Engineer: A phenylalanine on a target helix sits amid a hydrophobic patch, facing a 69-residue minibinder. The target is a RadC-like JAB domain-containing protein from the Parcubacteria group.

Target: MHLSPLRNVFNLDGYILDRVEESENDILLHCHLRKKSMTFDGQTSRSVNQSRLRKIAHAMLDHKKVFIVITQRRFYFSKHRRILWEPLPQVKRKQQSTSTFKKTL

Starting binder: NDYYKNPGNRARLADIFRKMLPVLEDMAPENPKAREIYEKYKDLGKGDIDEQVAREISRALAEFLRLFQ

In silico complex, binder last:
Amino acid sequence: MHLSPLRNVFNLDGYILDRVEESENDILLHCHLRKKSMTFDGQTSRSVNQSRLRKIAHAMLDHKKVFIVITQRRFYFSKHRRILWEPLPQVKRKQQSTSTFKKTL
Amino acid sequence: NDYYKNPGNRARLADIFRKMLPVLEDMAPENPKAREIYEKYKDLGKGDIDEQVAREISRALAEFLRLFQ
């Protein structure tokens, strides 16, 4: 089954949805990014130094929290001798939720 | 939990639901489960989106997601 309709419906701009996993309390949207590189200060890097799994709150459906699950990559930039985490669509640095999910006080 | 008490959250769910309906309508001719979901929920949210309606919208979206599993 084709998953592309879900991207627009669930506001997943910037992500490619690979599969949906439902459990008792969670729905996991397993995603990846189309880009294989990151650009910083005029340099483009494809050199991945490190990766980590991120689980980012995106929505609530009934009693279940919907997470975007993605492997985030850290790129090495030889010109600058810098190692930087790639930005995630809709997620500000160090946040654990998308702008779609952002709680209002 | 207070998620559904927040009018901003109810509005976001309603927006997702509004995008879902055309997709279900397009699937319905060849997908009996999609047709069933569409007919069950197509008139939901035409009035005010209070907490109870938002919970129903949320259930509709969960049923929709299960079509893709």

Analyst: That residue is the target's Phe10. All structures and binding outcomes here are computed, not measured. Each design alters the parent, the best binder so far.

Engineer: The binder's Arg12 rests on target Thr100 and hydrogen-bonds to its backbone. After swapping arginine 12 to glutamine, does the binder hold the target more tightly or less?

Analyst: More tightly, by prediction, so this becomes the parent. Gln12 hydrogen-bonds to target Thr100 and the backbone of His58. Its shorter, neutral amide probably suits this lysine-rich region.

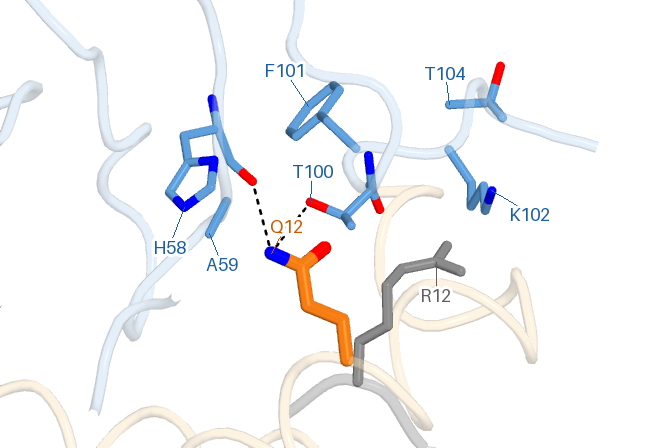
Arginine 12 to glutamine near target His58 and Thr100, with the old side chain gray, the new orange and target residues blue. Throughout, dashed lines are the polar contacts of just the one model drawn; only those that persist from model to model count as bonds in the text.

Engineer: Are aspartate 15 to serine, lysine 19 to leucine, phenylalanine 64 to valine and glutamine 69 to methionine favourable together? The first two hydrogen-bond to target Asn11, the phenylalanine covers Leu6, Val9 and Phe10, and the glutamine meets Val20 and Glu22.

Analyst: Strongly unfavourable, as modelled. Met69 keeps those neighbours, but both bonds to Asn11 disappear and Val64 misses the patch. Lost hydrophobic cover may contribute.

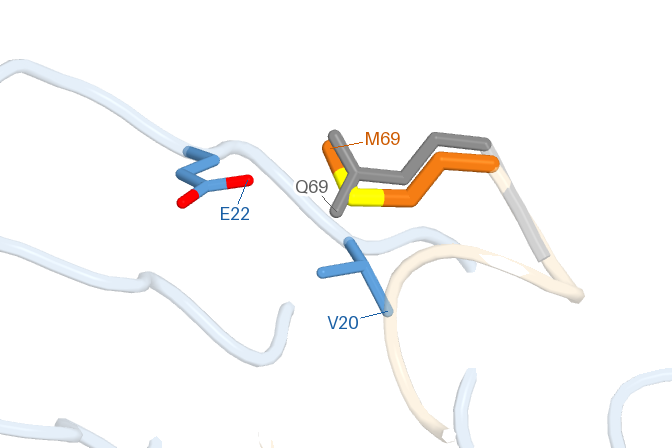
Glutamine 69 to methionine beside target Val20 and Glu22.

Engineer: The binder's Pro7 grazes target Leu105. With proline 7 to alanine, does binding stay the same?

Analyst: Yes, predicted binding is about level, and the parent stays. Ala7 loses that contact, which seems dispensable.

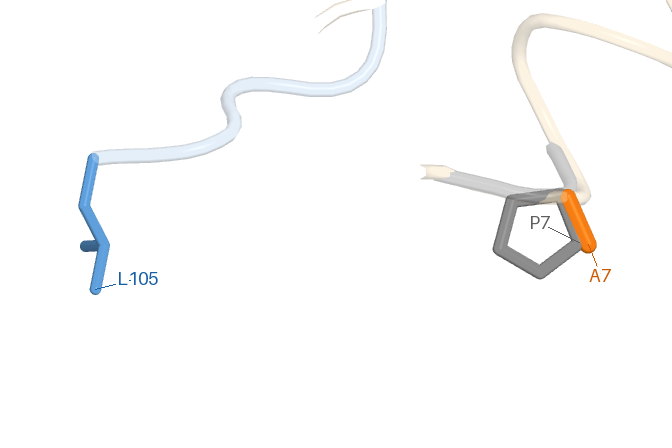
Proline 7 to alanine near target Leu105.

Engineer: The binder's Ile16 lies against target Val9 and Phe10. Does isoleucine 16 to lysine make the complex more or less stable?

Analyst: About equally stable, in the model. Lys16 keeps both contacts, presumably through its carbon chain, and hydrogen-bonds to target Asn11 while binder Asp15 and Lys19 stop doing so. The swap is not kept.

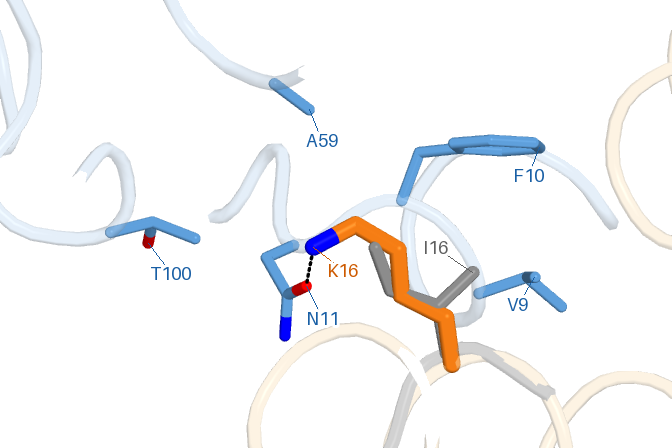
Isoleucine 16 to lysine beside target Val9, Phe10 and Asn11.

Engineer: Take aspartate 2 to glutamate, asparagine 9 to serine, arginine 59 to lysine and leucine 61 to isoleucine. The originals touch target Thr104, Lys102, Asp62 and Leu61, respectively. Does the binder attach better?

Analyst: No, it is predicted to attach about as before, so the parent stands. Glu2 and Lys59 lose grip, while Ser9 bonds to the target's Thr104 backbone and Ile61 adds Phe10. Gains and losses may cancel.

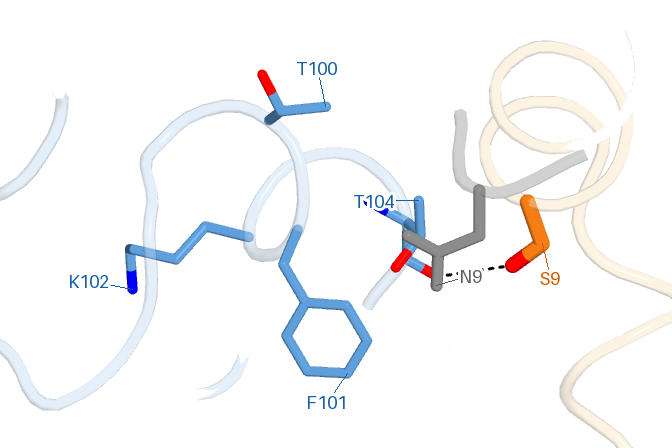
Asparagine 9 to serine near target Lys102 and Thr104.

Engineer: Better or worse with aspartate 2 to glutamate, methionine 27 to isoleucine, leucine 65 to lysine and arginine 66 to valine? The aspartate touches target Thr104 and the methionine nothing steadily. The leucine contacts Leu6, Phe10, Val20 and Ile27, and the arginine forms a salt bridge with Glu22.

Analyst: Predicted binding is far worse. Lys65 takes over the salt bridge but leaves target Phe10 and Val20, and the other three make no lasting contact. A charge in that greasy patch is plausibly costly.

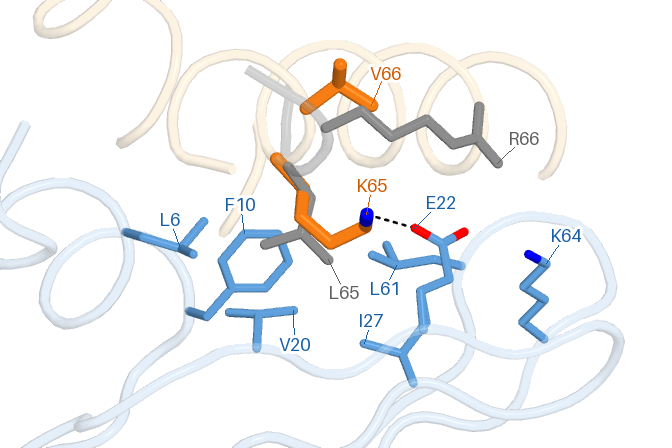
Leucine 65 to lysine and arginine 66 to valine near target Phe10, Val20 and Glu22.

Engineer: What about proline 7 to glutamate, lysine 19 to asparagine, phenylalanine 64 to tryptophan and arginine 66 to tyrosine? The originals meet target Leu105, Val9 and Asn11, the hydrophobic patch, and Glu22, respectively. Is that favourable?

Analyst: No, the prediction is heavily unfavourable. Trp64 trades target Phe10 for Pro5, Asn19 keeps only Val9, and Glu7 and Tyr66 lose their partners. Any of these could matter.

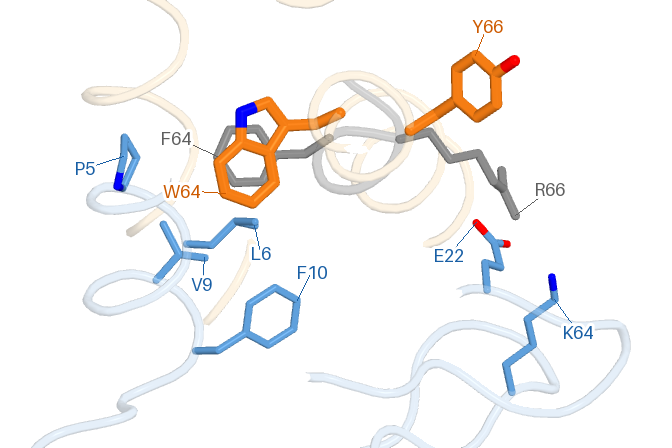
Phenylalanine 64 to tryptophan and arginine 66 to tyrosine near target Pro5, Phe10 and Glu22.

Engineer: The binder's Arg66 pairs with target Glu22 but also lies near the like-charged Lys64. With only arginine 66 to glutamate, is binding unchanged?

Analyst: No, it is expected to decrease. Glu66 finds no steady partner and the binder shifts position. The pairing with Glu22 apparently outweighs any repulsion from Lys64.

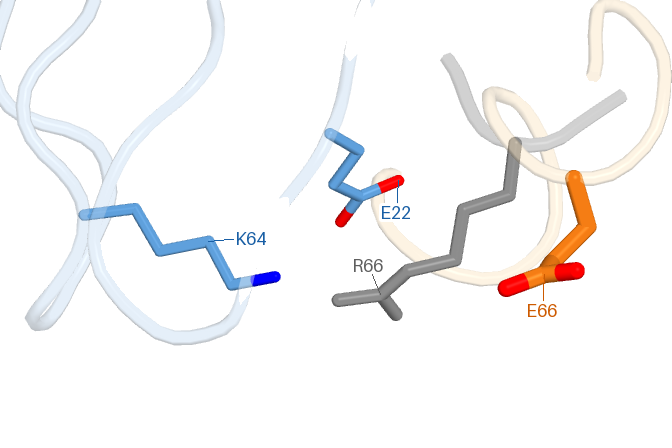
Arginine 66 to glutamate near target Glu22 and Lys64.

Engineer: Consider asparagine 6 to proline, glutamine 12 to aspartate, alanine 62 to glycine and phenylalanine 68 to serine. The asparagine bonds to the target's Lys103 backbone, the glutamine to His58 and Thr100. The alanine brushes Leu61, and the phenylalanine covers Met1, Leu3, Pro5 and Leu6. More or less stable?

Analyst: Much less stable, as computed, and the binder moves. Pro6 and Asp12 lose those hydrogen bonds, and Gly62 and Ser68 only skim the target. Both ends of the interface probably suffer.

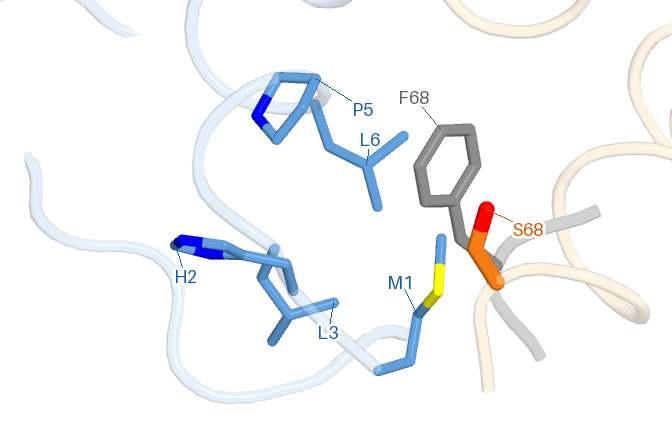
Phenylalanine 68 to serine beside target Met1, Leu3 and Leu6.

Engineer: Does it attach better with asparagine 1 to serine, aspartate 2 to serine, aspartate 50 to asparagine and phenylalanine 68 to tryptophan? The first two touch target Met60 and Thr104, the third has no steady partner, and the phenylalanine covers the target's N-terminus.

Analyst: Yes, it is predicted to attach better, and becomes the parent. The serines keep those contacts, Asn50 stays free, and Trp68 lies on target Met1, Pro5 and Leu6. The larger ring or reduced negative charge may help, but neither is isolated.

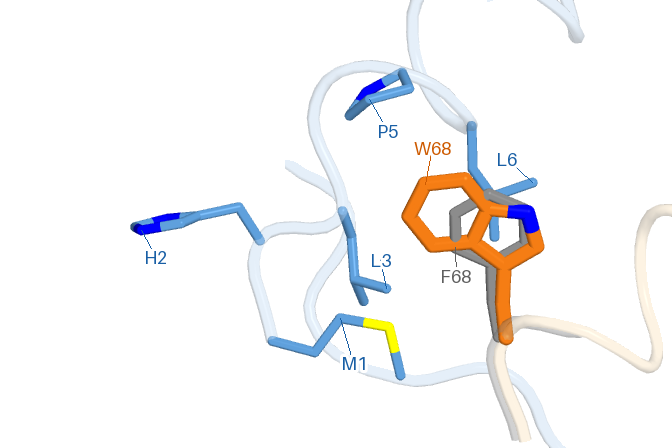
Phenylalanine 68 to tryptophan beside target Met1, Pro5 and Leu6.

Engineer: The binder's Asn9 sits against target Lys102 and bonds to its backbone. Is asparagine 9 to arginine better or worse?

Analyst: Far worse, the model predicts. Arg9 bonds to the target's Phe101 backbone instead, and the binder's first three residues lose contacts. A long, positive side chain probably fits poorly near Lys102 and Lys103.

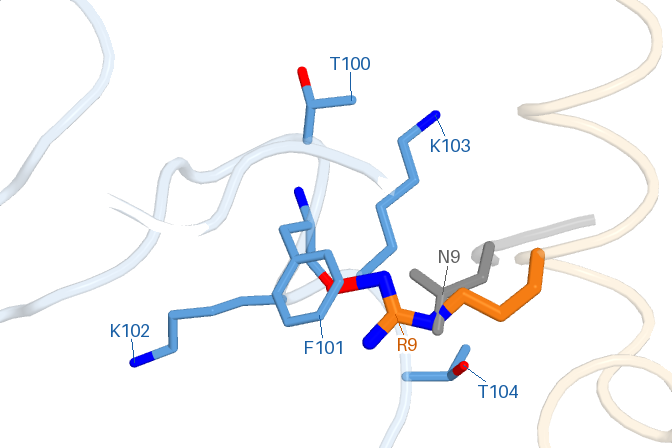
Asparagine 9 to arginine near target Phe101, Lys102 and Lys103.

Engineer: Are aspartate 15 to arginine, valine 23 to alanine, arginine 66 to lysine and glutamine 69 to serine favourable? The aspartate bonds to target Asn11 and the arginine pairs with Glu22. The valine grazes Pro5 and Val9, the glutamine Val20 and Glu22.

Analyst: No, unfavourable in the prediction. The binder shifts, Arg15 leaves target Asn11, and Ala23 and Ser69 offer little. Lys66 misses Glu22, hinting that positive charge alone is insufficient.

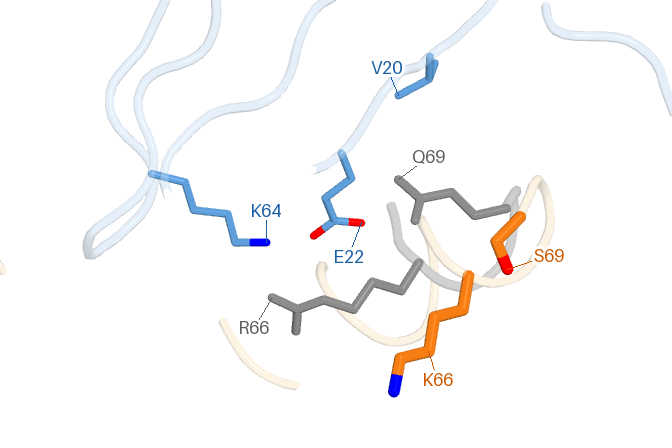
Arginine 66 to lysine and glutamine 69 to serine near target Val20 and Glu22.

Engineer: Does binding stay the same with glutamine 12 to glutamate, aspartate 15 to glutamine, leucine 61 to glycine and phenylalanine 64 to leucine? The originals engage target His58 and Thr100, Asn11, Leu61, and the hydrophobic patch, respectively.

Analyst: Yes, modelled binding is about the same, so the parent remains. Gln15 and Gly61 contribute little contact, but Glu12 gains a salt bridge with target Lys102, which may compensate. Leu64 still reaches Leu6 and Phe10.

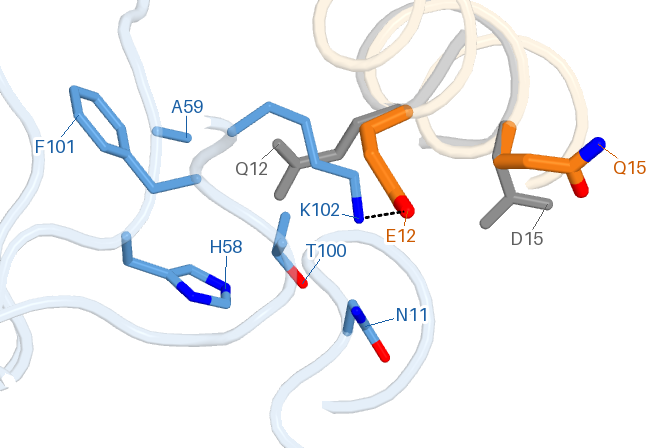
Glutamine 12 to glutamate and aspartate 15 to glutamine near target Lys102 and Asn11.

Engineer: Take glutamine 12 to leucine, lysine 19 to methionine, arginine 59 to histidine and arginine 66 to asparagine. The originals meet target His58 and Thr100, Val9 and Asn11, Asp62, and Glu22, respectively. More or less stable?

Analyst: Less stable, by prediction, with the binder displaced. Leu12 touches target Thr104 and Met19 touches Asn8 and Val9, without hydrogen bonds. His59 and Asn66 lose contact. The missing polar links are a likely cause.

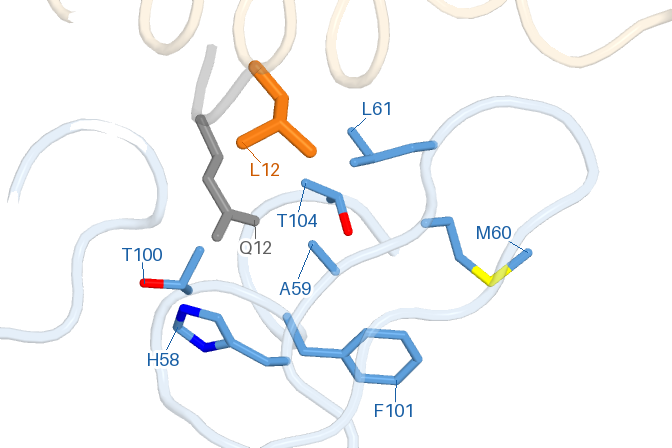
Glutamine 12 to leucine near target His58, Thr100 and Thr104.

Engineer: Does it attach better with serine 1 to alanine, tyrosine 3 to arginine, tyrosine 4 to phenylalanine and arginine 66 to asparagine? The serine touches target Met60, and the first tyrosine Ala59, Met60 and Phe101. The second bonds to Asp62's backbone, and the arginine pairs with Glu22.

Analyst: No, it is expected to attach far less well. Phe4 rests on target Asp62 and His63 but has no hydroxyl to bond with, and the other three disengage. Anchors seem lost at both binder ends.

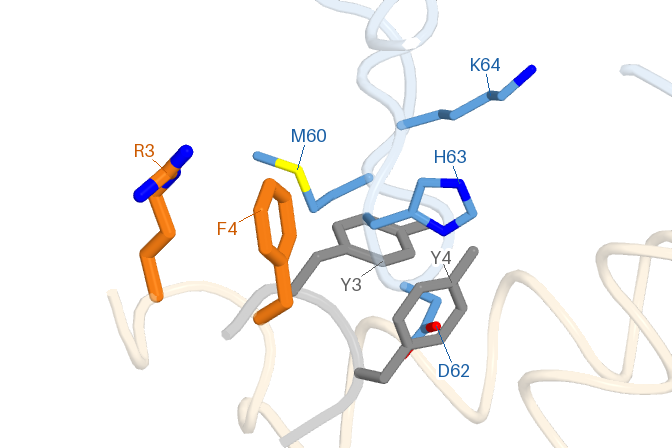
Tyrosine 4 to phenylalanine and tyrosine 3 to arginine near target Met60 and Asp62, with the old binder overlaid on the new pose.

Engineer: Better or worse with aspartate 15 to asparagine, leucine 61 to tyrosine, leucine 65 to phenylalanine and arginine 66 to asparagine? The originals contact target Asn11, Leu61, the hydrophobic patch and Glu22, respectively.

Analyst: Far worse, by prediction. The binder's placement is too uncertain for contacts to explain it, though two added rings might crowd the patch.

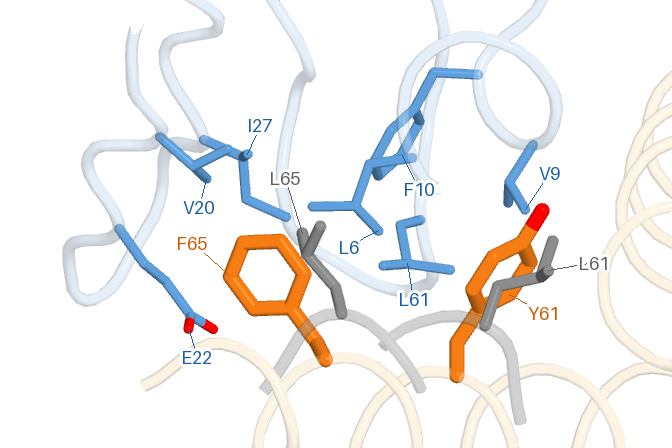
Leucine 65 to phenylalanine and leucine 61 to tyrosine near target Phe10, Ile27 and Leu61.

Engineer: Which design is best overall, and what does this target want?

Analyst: The one carrying Ser1, Ser2, Gln12, Asn50 and Trp68. It has a confidently modelled interface and is predicted to bind far better than the start.

Final binder: SSYYKNPGNRAQLADIFRKMLPVLEDMAPENPKAREIYEKYKDLGKGDINEQVAREISRALAEFLRLWQ

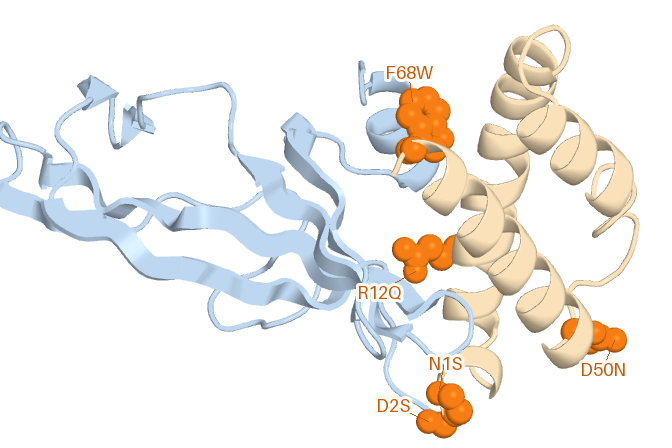
The final complex, target pale blue and binder pale orange, with side chains that differ from the start as orange spheres.

Analyst: The predictions favor hydrophobic cover for the target's Leu6 and Phe10, from phenylalanine or perhaps leucine at binder position 64 and leucine at 65, with a large aromatic at 68 over the target's N-terminus. They favor Arg66 facing target Glu22, Gln12 bonding to His58 and Thr100, and a small polar residue at 9. Binder Tyr3 and Tyr4 look worth keeping, while 7 and 16 tolerate the single swaps tried. The clearest things to avoid are arginine at 9 or 12 and glutamate at 66. Small side chains at 64 or 68 and lysine at 65 are also suspect, though seen only alongside other swaps.